The target is a 4'-phosphopantetheinyl transferase domain-containing protein from Fungi incertae sedis.

Target sequence: MILGIGVDVLHVPRLQRLVRLRPERFLTRILTKVEQSEFRQQLREMELTTGQAEAAVTSPPPVKTVVPKAIESDASIRYLATRWALKEATYKALYPRHKLVWQDVTVYKKDGKPGLLIHGQENLGIASSHASVSHDGEYVFAQVVLESR

Starting minibinder sequence: NKEEEDRKEYNRLEKIIFKEIDDIDDDDEDIAELKKELQNDAEALFGSGKATLYDVKDFYSQLLRFLDLFN

Predicted structure:
Amino acid sequence: MILGIGVDVLHVPRLQRLVRLRPERFLTRILTKVEQSEFRQQLREMELTTGQAEAAVTSPPPVKTVVPKAIESDASIRYLATRWALKEATYKALYPRHKLVWQDVTVYKKDGKPGLLIHGQENLGIASSHASVSHDGEYVFAQVVLESR
Amino acid sequence: NKEEEDRKEYNRLEKIIFKEIDDIDDDDEDIAELKKELQNDAEALFGSGKATLYDVKDFYSQLLRFLDLFN
Repeated sequence: MILGIGVDVLHVPRLQRLVRLRPERFLTRILTKVEQSEFRQQLREMELTTGQAEAAVTSPPPVKTVVPKAIESDASIRYLATRWALKEATYKALYPRHKLVWQDVTVYKKDGKPGLLIHGQENLGIASSHASVSHDGEYVFAQVVLESR
Repeated sequence: NKEEEDRKEYNRLEKIIFKEIDDIDDDDEDIAELKKELQNDAEALFGSGKATLYDVKDFYSQLLRFLDLFN
């Protein structure tokens, strides 16, 4: 039985501005700790790769900033946009009966597809979740279907 | 009746939405850009003539979550 359906359409430039304005607050508020660890590891790997390439091309080594520029890369923004849109869609699938917060949902990948780990899903009556994300131009679209037993 | 109650709630939320957006402190250039985008979104929503009470409630819920990132 379908418990709920949620959709979200995200204009990526708006998310980019939020990330630029409050990068640390965006990460700590939107991502779960597991996601934060994964994402910060990816940022470190991107900076090391970029730093090596820049050092090989330019004589002086680049000065590292406190806020990593890699967070604004296309790959980083896609990571954040996908999670924002999926968590919004999940929230809408249960609203108004239940009001999830950002930290209640962890997004992972399984076989190249997004998966959701929803905190307390047994108590919410969720037997399974289904998620899909699409991207076109400056927009990300996410859909979530939640099923009960 | 239910149609009158829905119309009143629609009008109430419309006022609140524009007030909440207007109240955004836009001293920072990036915040000013975000505020302008939110104003345009609200104007498009209400100016379309097609927004339902569900659409308005949905917009307001999302607006509150966006505004929470600034606290």

All structures, and all verdicts on whether a substitution strengthens, weakens or preserves binding, are computed rather than measured.

## Tyrosine at position 71

Changing the binder's C-terminal asparagine 71 to tyrosine is predicted to be tolerated, with no clear gain. Asn71 makes a backbone hydrogen bond to the target's Arg25, whereas tyrosine only brushes Arg25 and Arg29. The binder's Asp68 gains a backbone hydrogen bond to Arg29, which may offset the loss. The starting design is kept.

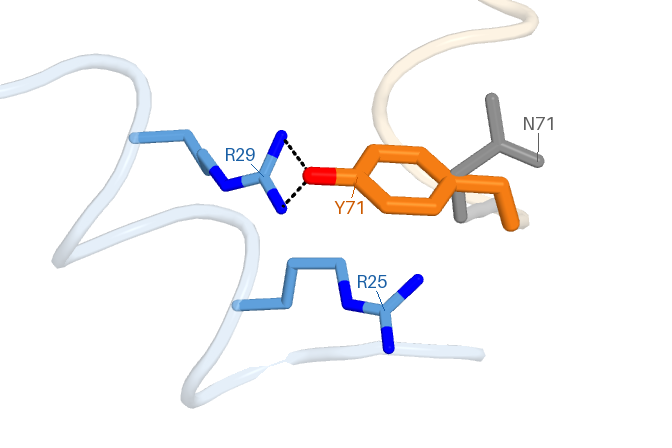
Asparagine 71 to tyrosine, with the old side chain gray, the new one orange and the target's Arg25 and Arg29 blue. In every panel, a dashed line is a polar contact in that particular model; the description keeps to bonds found in a majority of the models.

## Glutamate at position 41

Aspartate 41 to glutamate, in the binder's second helix, leaves the ranking about the same and is not adopted. Either acid forms a salt bridge with the target's Arg14, whose flexible side chain can probably accommodate the extra methylene group.

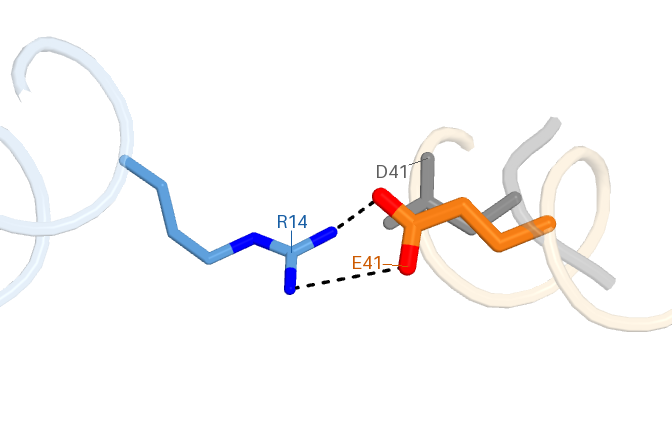
Aspartate 41 to glutamate, beside the target's Arg14.

## Glutamate at position 30

In the same helix, aspartate 30 to glutamate is predicted to be neutral. The salt bridge with the target's Arg20 survives, and the binder's Leu34 gains contact with the target's Arg17. Here too the length of the acid seems unimportant, and the starting design stays.

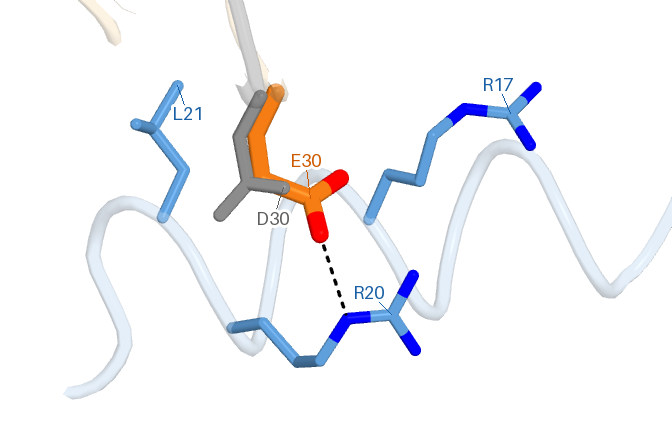
Aspartate 30 to glutamate, with the target's Arg17, Arg20 and Leu21.

## Aspartate at position 71

The mutant changing asparagine 71 to aspartate ranks about level with the starting design and is set aside. Salt bridges to the target's Arg25 and Arg29 replace the backbone hydrogen bond to Arg25. The charges are complementary, but ion pairs at a chain end may do little more than repay the cost of shedding water and losing mobility.

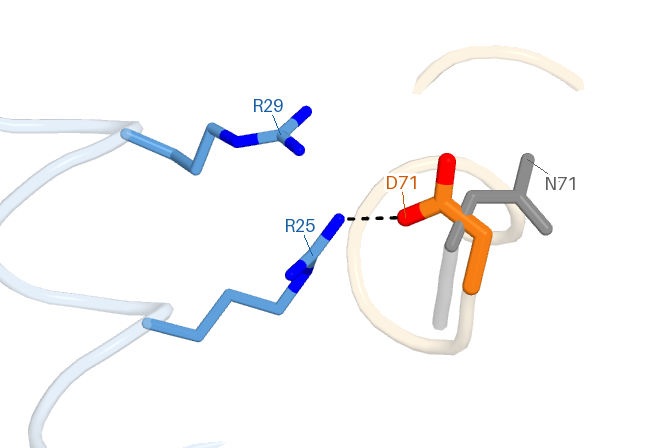
Asparagine 71 to aspartate, near the target's Arg25 and Arg29.

## Leucine at position 58

Aspartate 58 to leucine, in the binder's third helix, is predicted to be highly advantageous. The aspartate only grazes the target's Lys92, while leucine rests against Tyr95 in a target loop and makes a backbone hydrogen bond to it. Elsewhere, the binder's Leu34 meets the target's Arg17, and its Gln62 and Asp68 gain hydrogen bonds to Glu88 and Arg29, respectively.

A nonpolar side chain probably suits the tyrosine ring much better than a poorly paired charge does. This mutant becomes the best design so far.

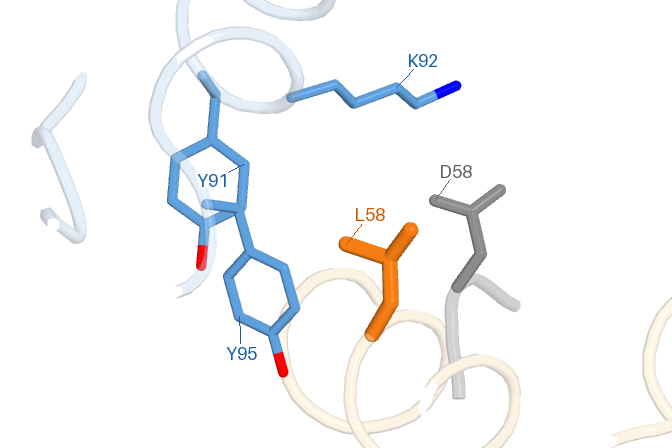
Aspartate 58 to leucine, with the target's Tyr91, Lys92 and Tyr95.

## Phenylalanine at position 58

With leucine 58 changed to phenylalanine, the design is predicted to bind worse. The ring keeps both interactions with the target's Tyr95 and also reaches Tyr91 and Lys92. However, the binder's Leu34 loses its packing against the target's Arg14, as does Phe66 against Trp84. The larger side chain may gain local contact at the expense of the overall fit. Leu58 is retained.

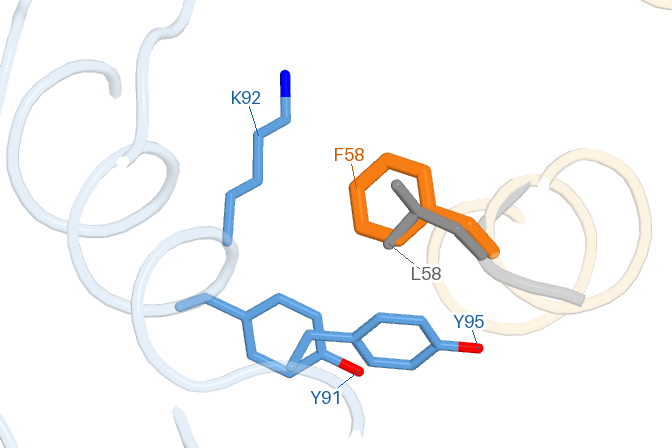
Leucine 58 to phenylalanine, with the target's Tyr91, Lys92 and Tyr95.

## Glycine at position 68

Aspartate 68 to glycine, late in the binder's third helix, is predicted to be damaging. Asp68 forms a salt bridge with the target's Arg29 and backbone hydrogen bonds to Arg25 and Arg29. Glycine keeps only the backbone bond to Arg29. The missing charge and glycine's tendency to loosen helices could both contribute, and Asp68 stays.

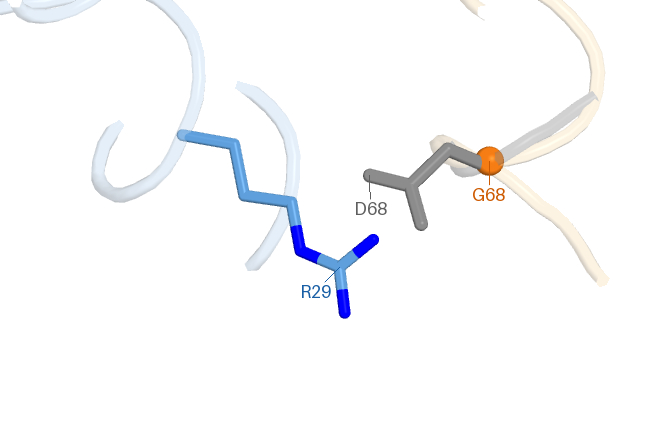
Aspartate 68 to glycine, beside the target's Arg29.

## Alanine at position 31

Changing isoleucine 31 to alanine in the second helix gives a mutant that ranks higher. Both side chains lie against the target's Leu21, but with alanine the binder's Asp28 also reaches Leu21, and its Asp30 settles against the target's Arg20. The smaller residue apparently lets this end of the helix sit more snugly. Ala31 joins Leu58 in the best design so far.

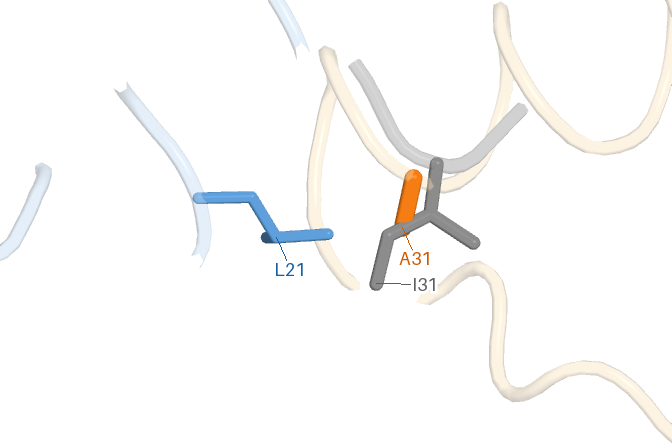
Isoleucine 31 to alanine, next to the target's Leu21.

## Methionine at position 65

Arginine 65 to methionine, in the third helix, is predicted to weaken binding. Arg65 lies against the target's Tyr91 and Trp102, forms a salt bridge with Glu88 and donates a hydrogen bond to the backbone of Leu100. Methionine preserves only the contacts with the aromatic residues, which suggests that arginine's charged tip matters. Arg65 is kept.

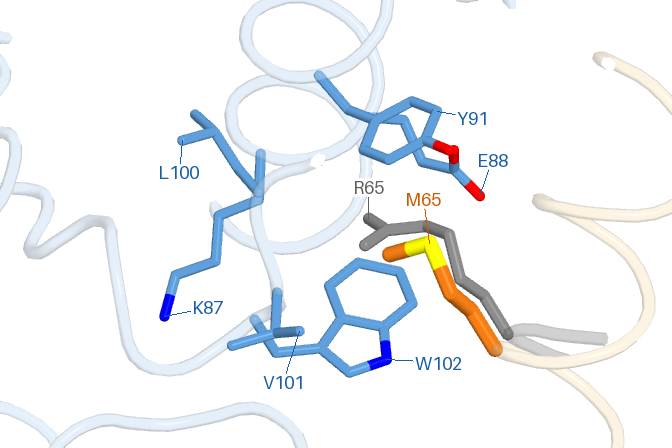
Arginine 65 to methionine, among the target's Lys87, Glu88, Tyr91, Leu100, Val101 and Trp102.

## Tyrosine at position 69

The substitution of leucine 69 to tyrosine, also in the third helix, ranks lower. Leu69 nestles among the target's Leu18, Phe26, Arg29, Ile30 and Trp84. Tyrosine adds hydrogen bonds to the backbones of Leu18 and Arg22 but gives up Arg29 and Trp84, and the binder's Phe66 loses Trp84 too. This largely nonpolar pocket seems ill suited to a long ring with a polar tip, so Leu69 remains.

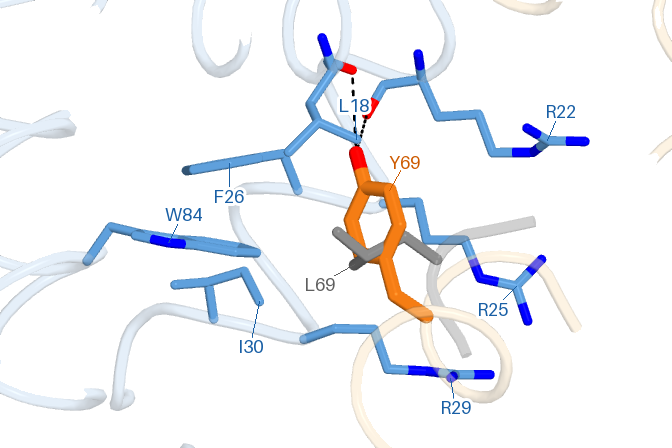
Leucine 69 to tyrosine, among the target's Leu18, Arg22, Arg25, Phe26, Arg29, Ile30 and Trp84.

## Phenylalanine at position 57

Lysine 57 to phenylalanine, in the third helix, is predicted to be damaging and is not carried forward. Either residue makes a backbone hydrogen bond to the target's Tyr95, and the ring adds no packing. The neighbouring binder residue Leu58 loses its own hydrogen bond to Tyr95, though this may not be the cause.

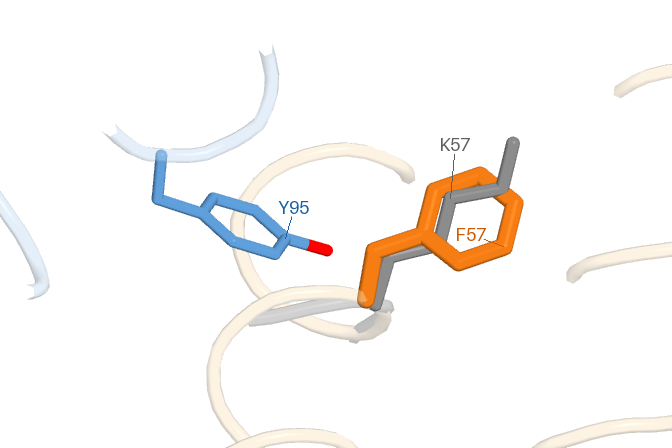
Lysine 57 to phenylalanine, beside the target's Tyr95.

## Phenylalanine at position 38

Changing leucine 38 to phenylalanine in the second helix lowers the ranking. Neither side chain has more than glancing contact with the target's Arg14. The binder's Asp30 shifts its packing from the target's Arg20 to Leu21, and its Asp68 loses the backbone hydrogen bond to Arg25. These small, remote changes do not clearly explain the result. Leu38 stays.

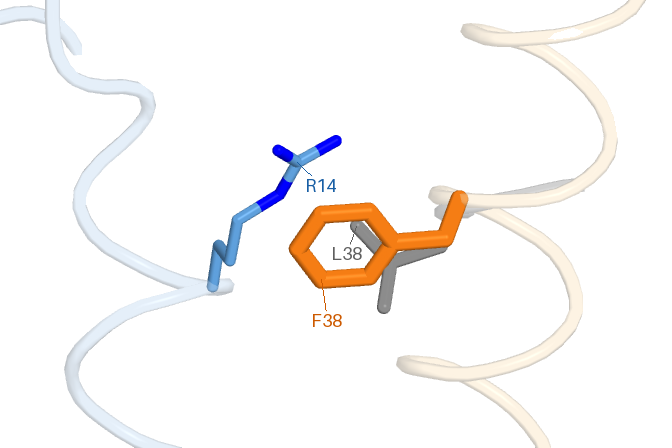
Leucine 38 to phenylalanine, near the target's Arg14.

## Tryptophan at position 57

The mutant changing lysine 57 to tryptophan is predicted to bind worse. The backbone hydrogen bond to the target's Tyr95 persists, and the binder's Asp30 gains contact with the target's Leu21, so the contacts offer no explanation. As neither aromatic residue finds new packing on the target, this position may simply suit a flexible, polar side chain. Lys57 is retained.

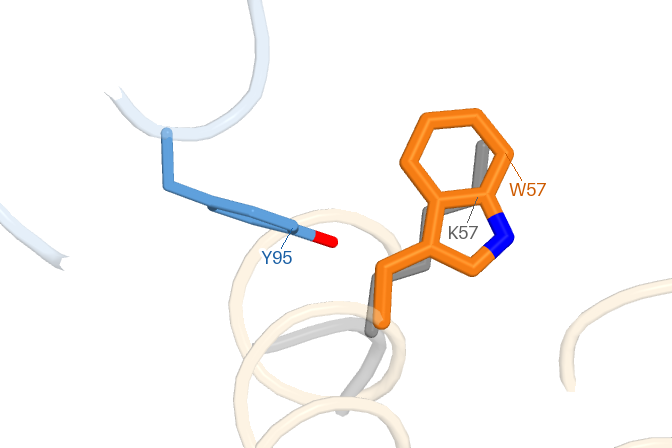
Lysine 57 to tryptophan, beside the target's Tyr95.

## Glutamine at position 70

At the end of the third helix, phenylalanine 70 to glutamine is predicted to be damaging. Phe70 covers the target's Leu18 and Leu21, and glutamine trades that for a backbone hydrogen bond to Arg22. The binder's Phe66 and Leu69 also lose contact with the target's Trp84 and Leu18, respectively. The ring probably helps seat this whole hydrophobic cluster, and it is kept.

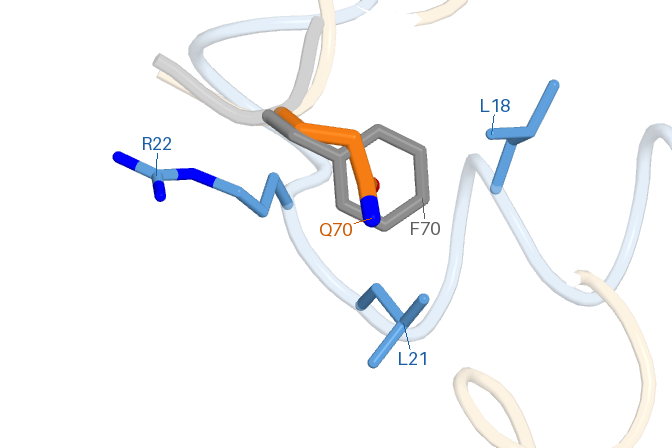
Phenylalanine 70 to glutamine, with the target's Leu18, Leu21 and Arg22.

## Methionine at position 62

Glutamine 62 to methionine, midway along the third helix, is predicted to be advantageous. Glutamine forms a hydrogen bond with the target's Glu88, whereas methionine fits against Glu88, Tyr91 and Lys92. Even charged residues have hydrocarbon stems, and together with the tyrosine ring these likely offer a surface that favors a nonpolar partner. Met62 enters the best design so far.

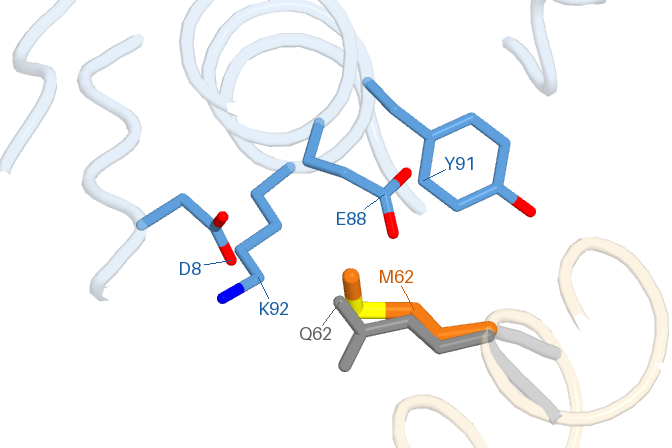
Glutamine 62 to methionine, with the target's Asp8, Glu88, Tyr91 and Lys92.

## Methionine at position 65, alongside Met62

Made in the design carrying Met62, arginine 65 to methionine ranks far lower. Methionine again touches the target's Tyr91 and Trp102 but forfeits the salt bridge to Glu88 and the hydrogen bond to Leu100. This time the binder's Ser61 also loses its hydrogen bond to Tyr91 and its contact with Tyr95, which may account for the larger penalty. Arg65 stays.

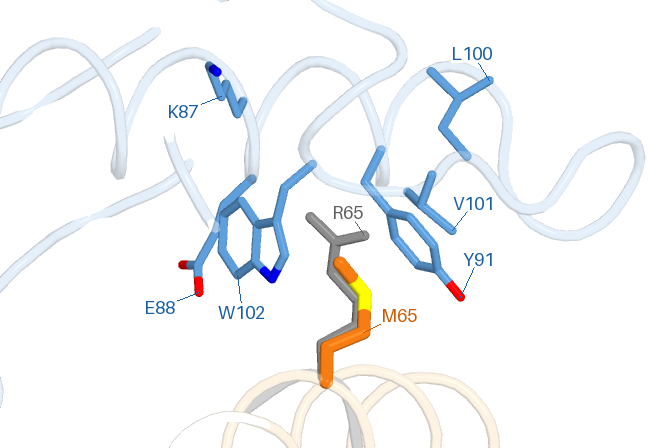
Arginine 65 to methionine, with the target's Lys87, Glu88, Tyr91, Leu100, Val101 and Trp102.

## Valine at position 62

Methionine 62 to valine is predicted to be tolerated, ranking about level with the best design so far. Valine keeps contact with the target's Tyr91 but not Glu88 or Lys92, and the binder's Asp68 loses its backbone hydrogen bond to the target's Arg25. Nonpolar contact with Tyr91 may therefore matter more than methionine's longer reach. Met62 is retained.

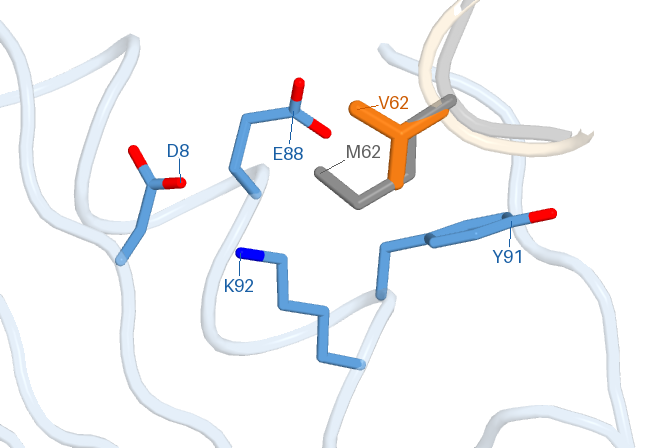
Methionine 62 to valine, with the target's Asp8, Glu88, Tyr91 and Lys92.

## What the predictions favor

The best design overall ranks far higher than the start and carries three substitutions: isoleucine 31 to alanine, aspartate 58 to leucine and glutamine 62 to methionine. Its interface is predicted with confidence.

Final sequence: NKEEEDRKEYNRLEKIIFKEIDDIDDDDEDAAELKKELQNDAEALFGSGKATLYDVKLFYSMLLRFLDLFN

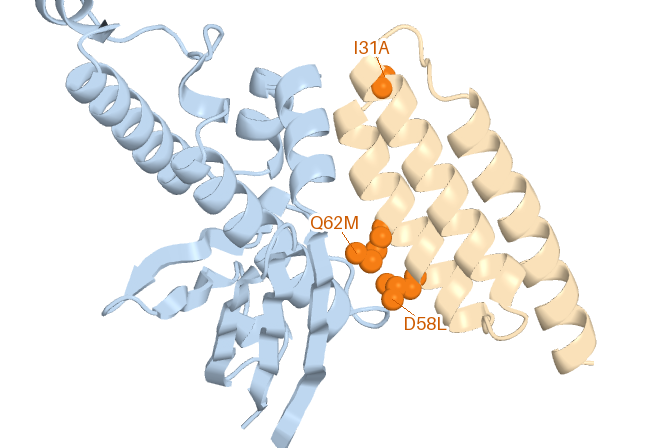
The final complex, with the target pale blue, the binder pale orange and the side chains that differ from the start as orange spheres.

Along the binder's third helix, the predictions favor nonpolar side chains of the appropriate size: leucine at 58 against the target's Tyr95, methionine or valine at 62 against Tyr91, and Phe66, Leu69 and Phe70 over the target patch that includes Leu18, Leu21 and Trp84. Among them, position 65 does better with arginine, which both packs against the target's aromatic rings and pairs with its Glu88. The binder's Ser61 adds a hydrogen bond to Tyr91, and its Asp68 pairs with Arg29.

On the second helix, acids at 30, 37 and 41 meet the target's Arg14, Arg17 and Arg20, with either aspartate or glutamate tolerated at 30 and 41. A small residue is favored at 31, facing the target's Leu21, while the binder's terminal position 71 is indifferent to the substitutions tried.

The predictions argue against aspartate at 58, against the aromatic replacements tried at 38, 57, 58 and 69, and against giving up Arg65, Asp68 or Phe70. Added contacts appear to help only when the rest of the interface stays well seated.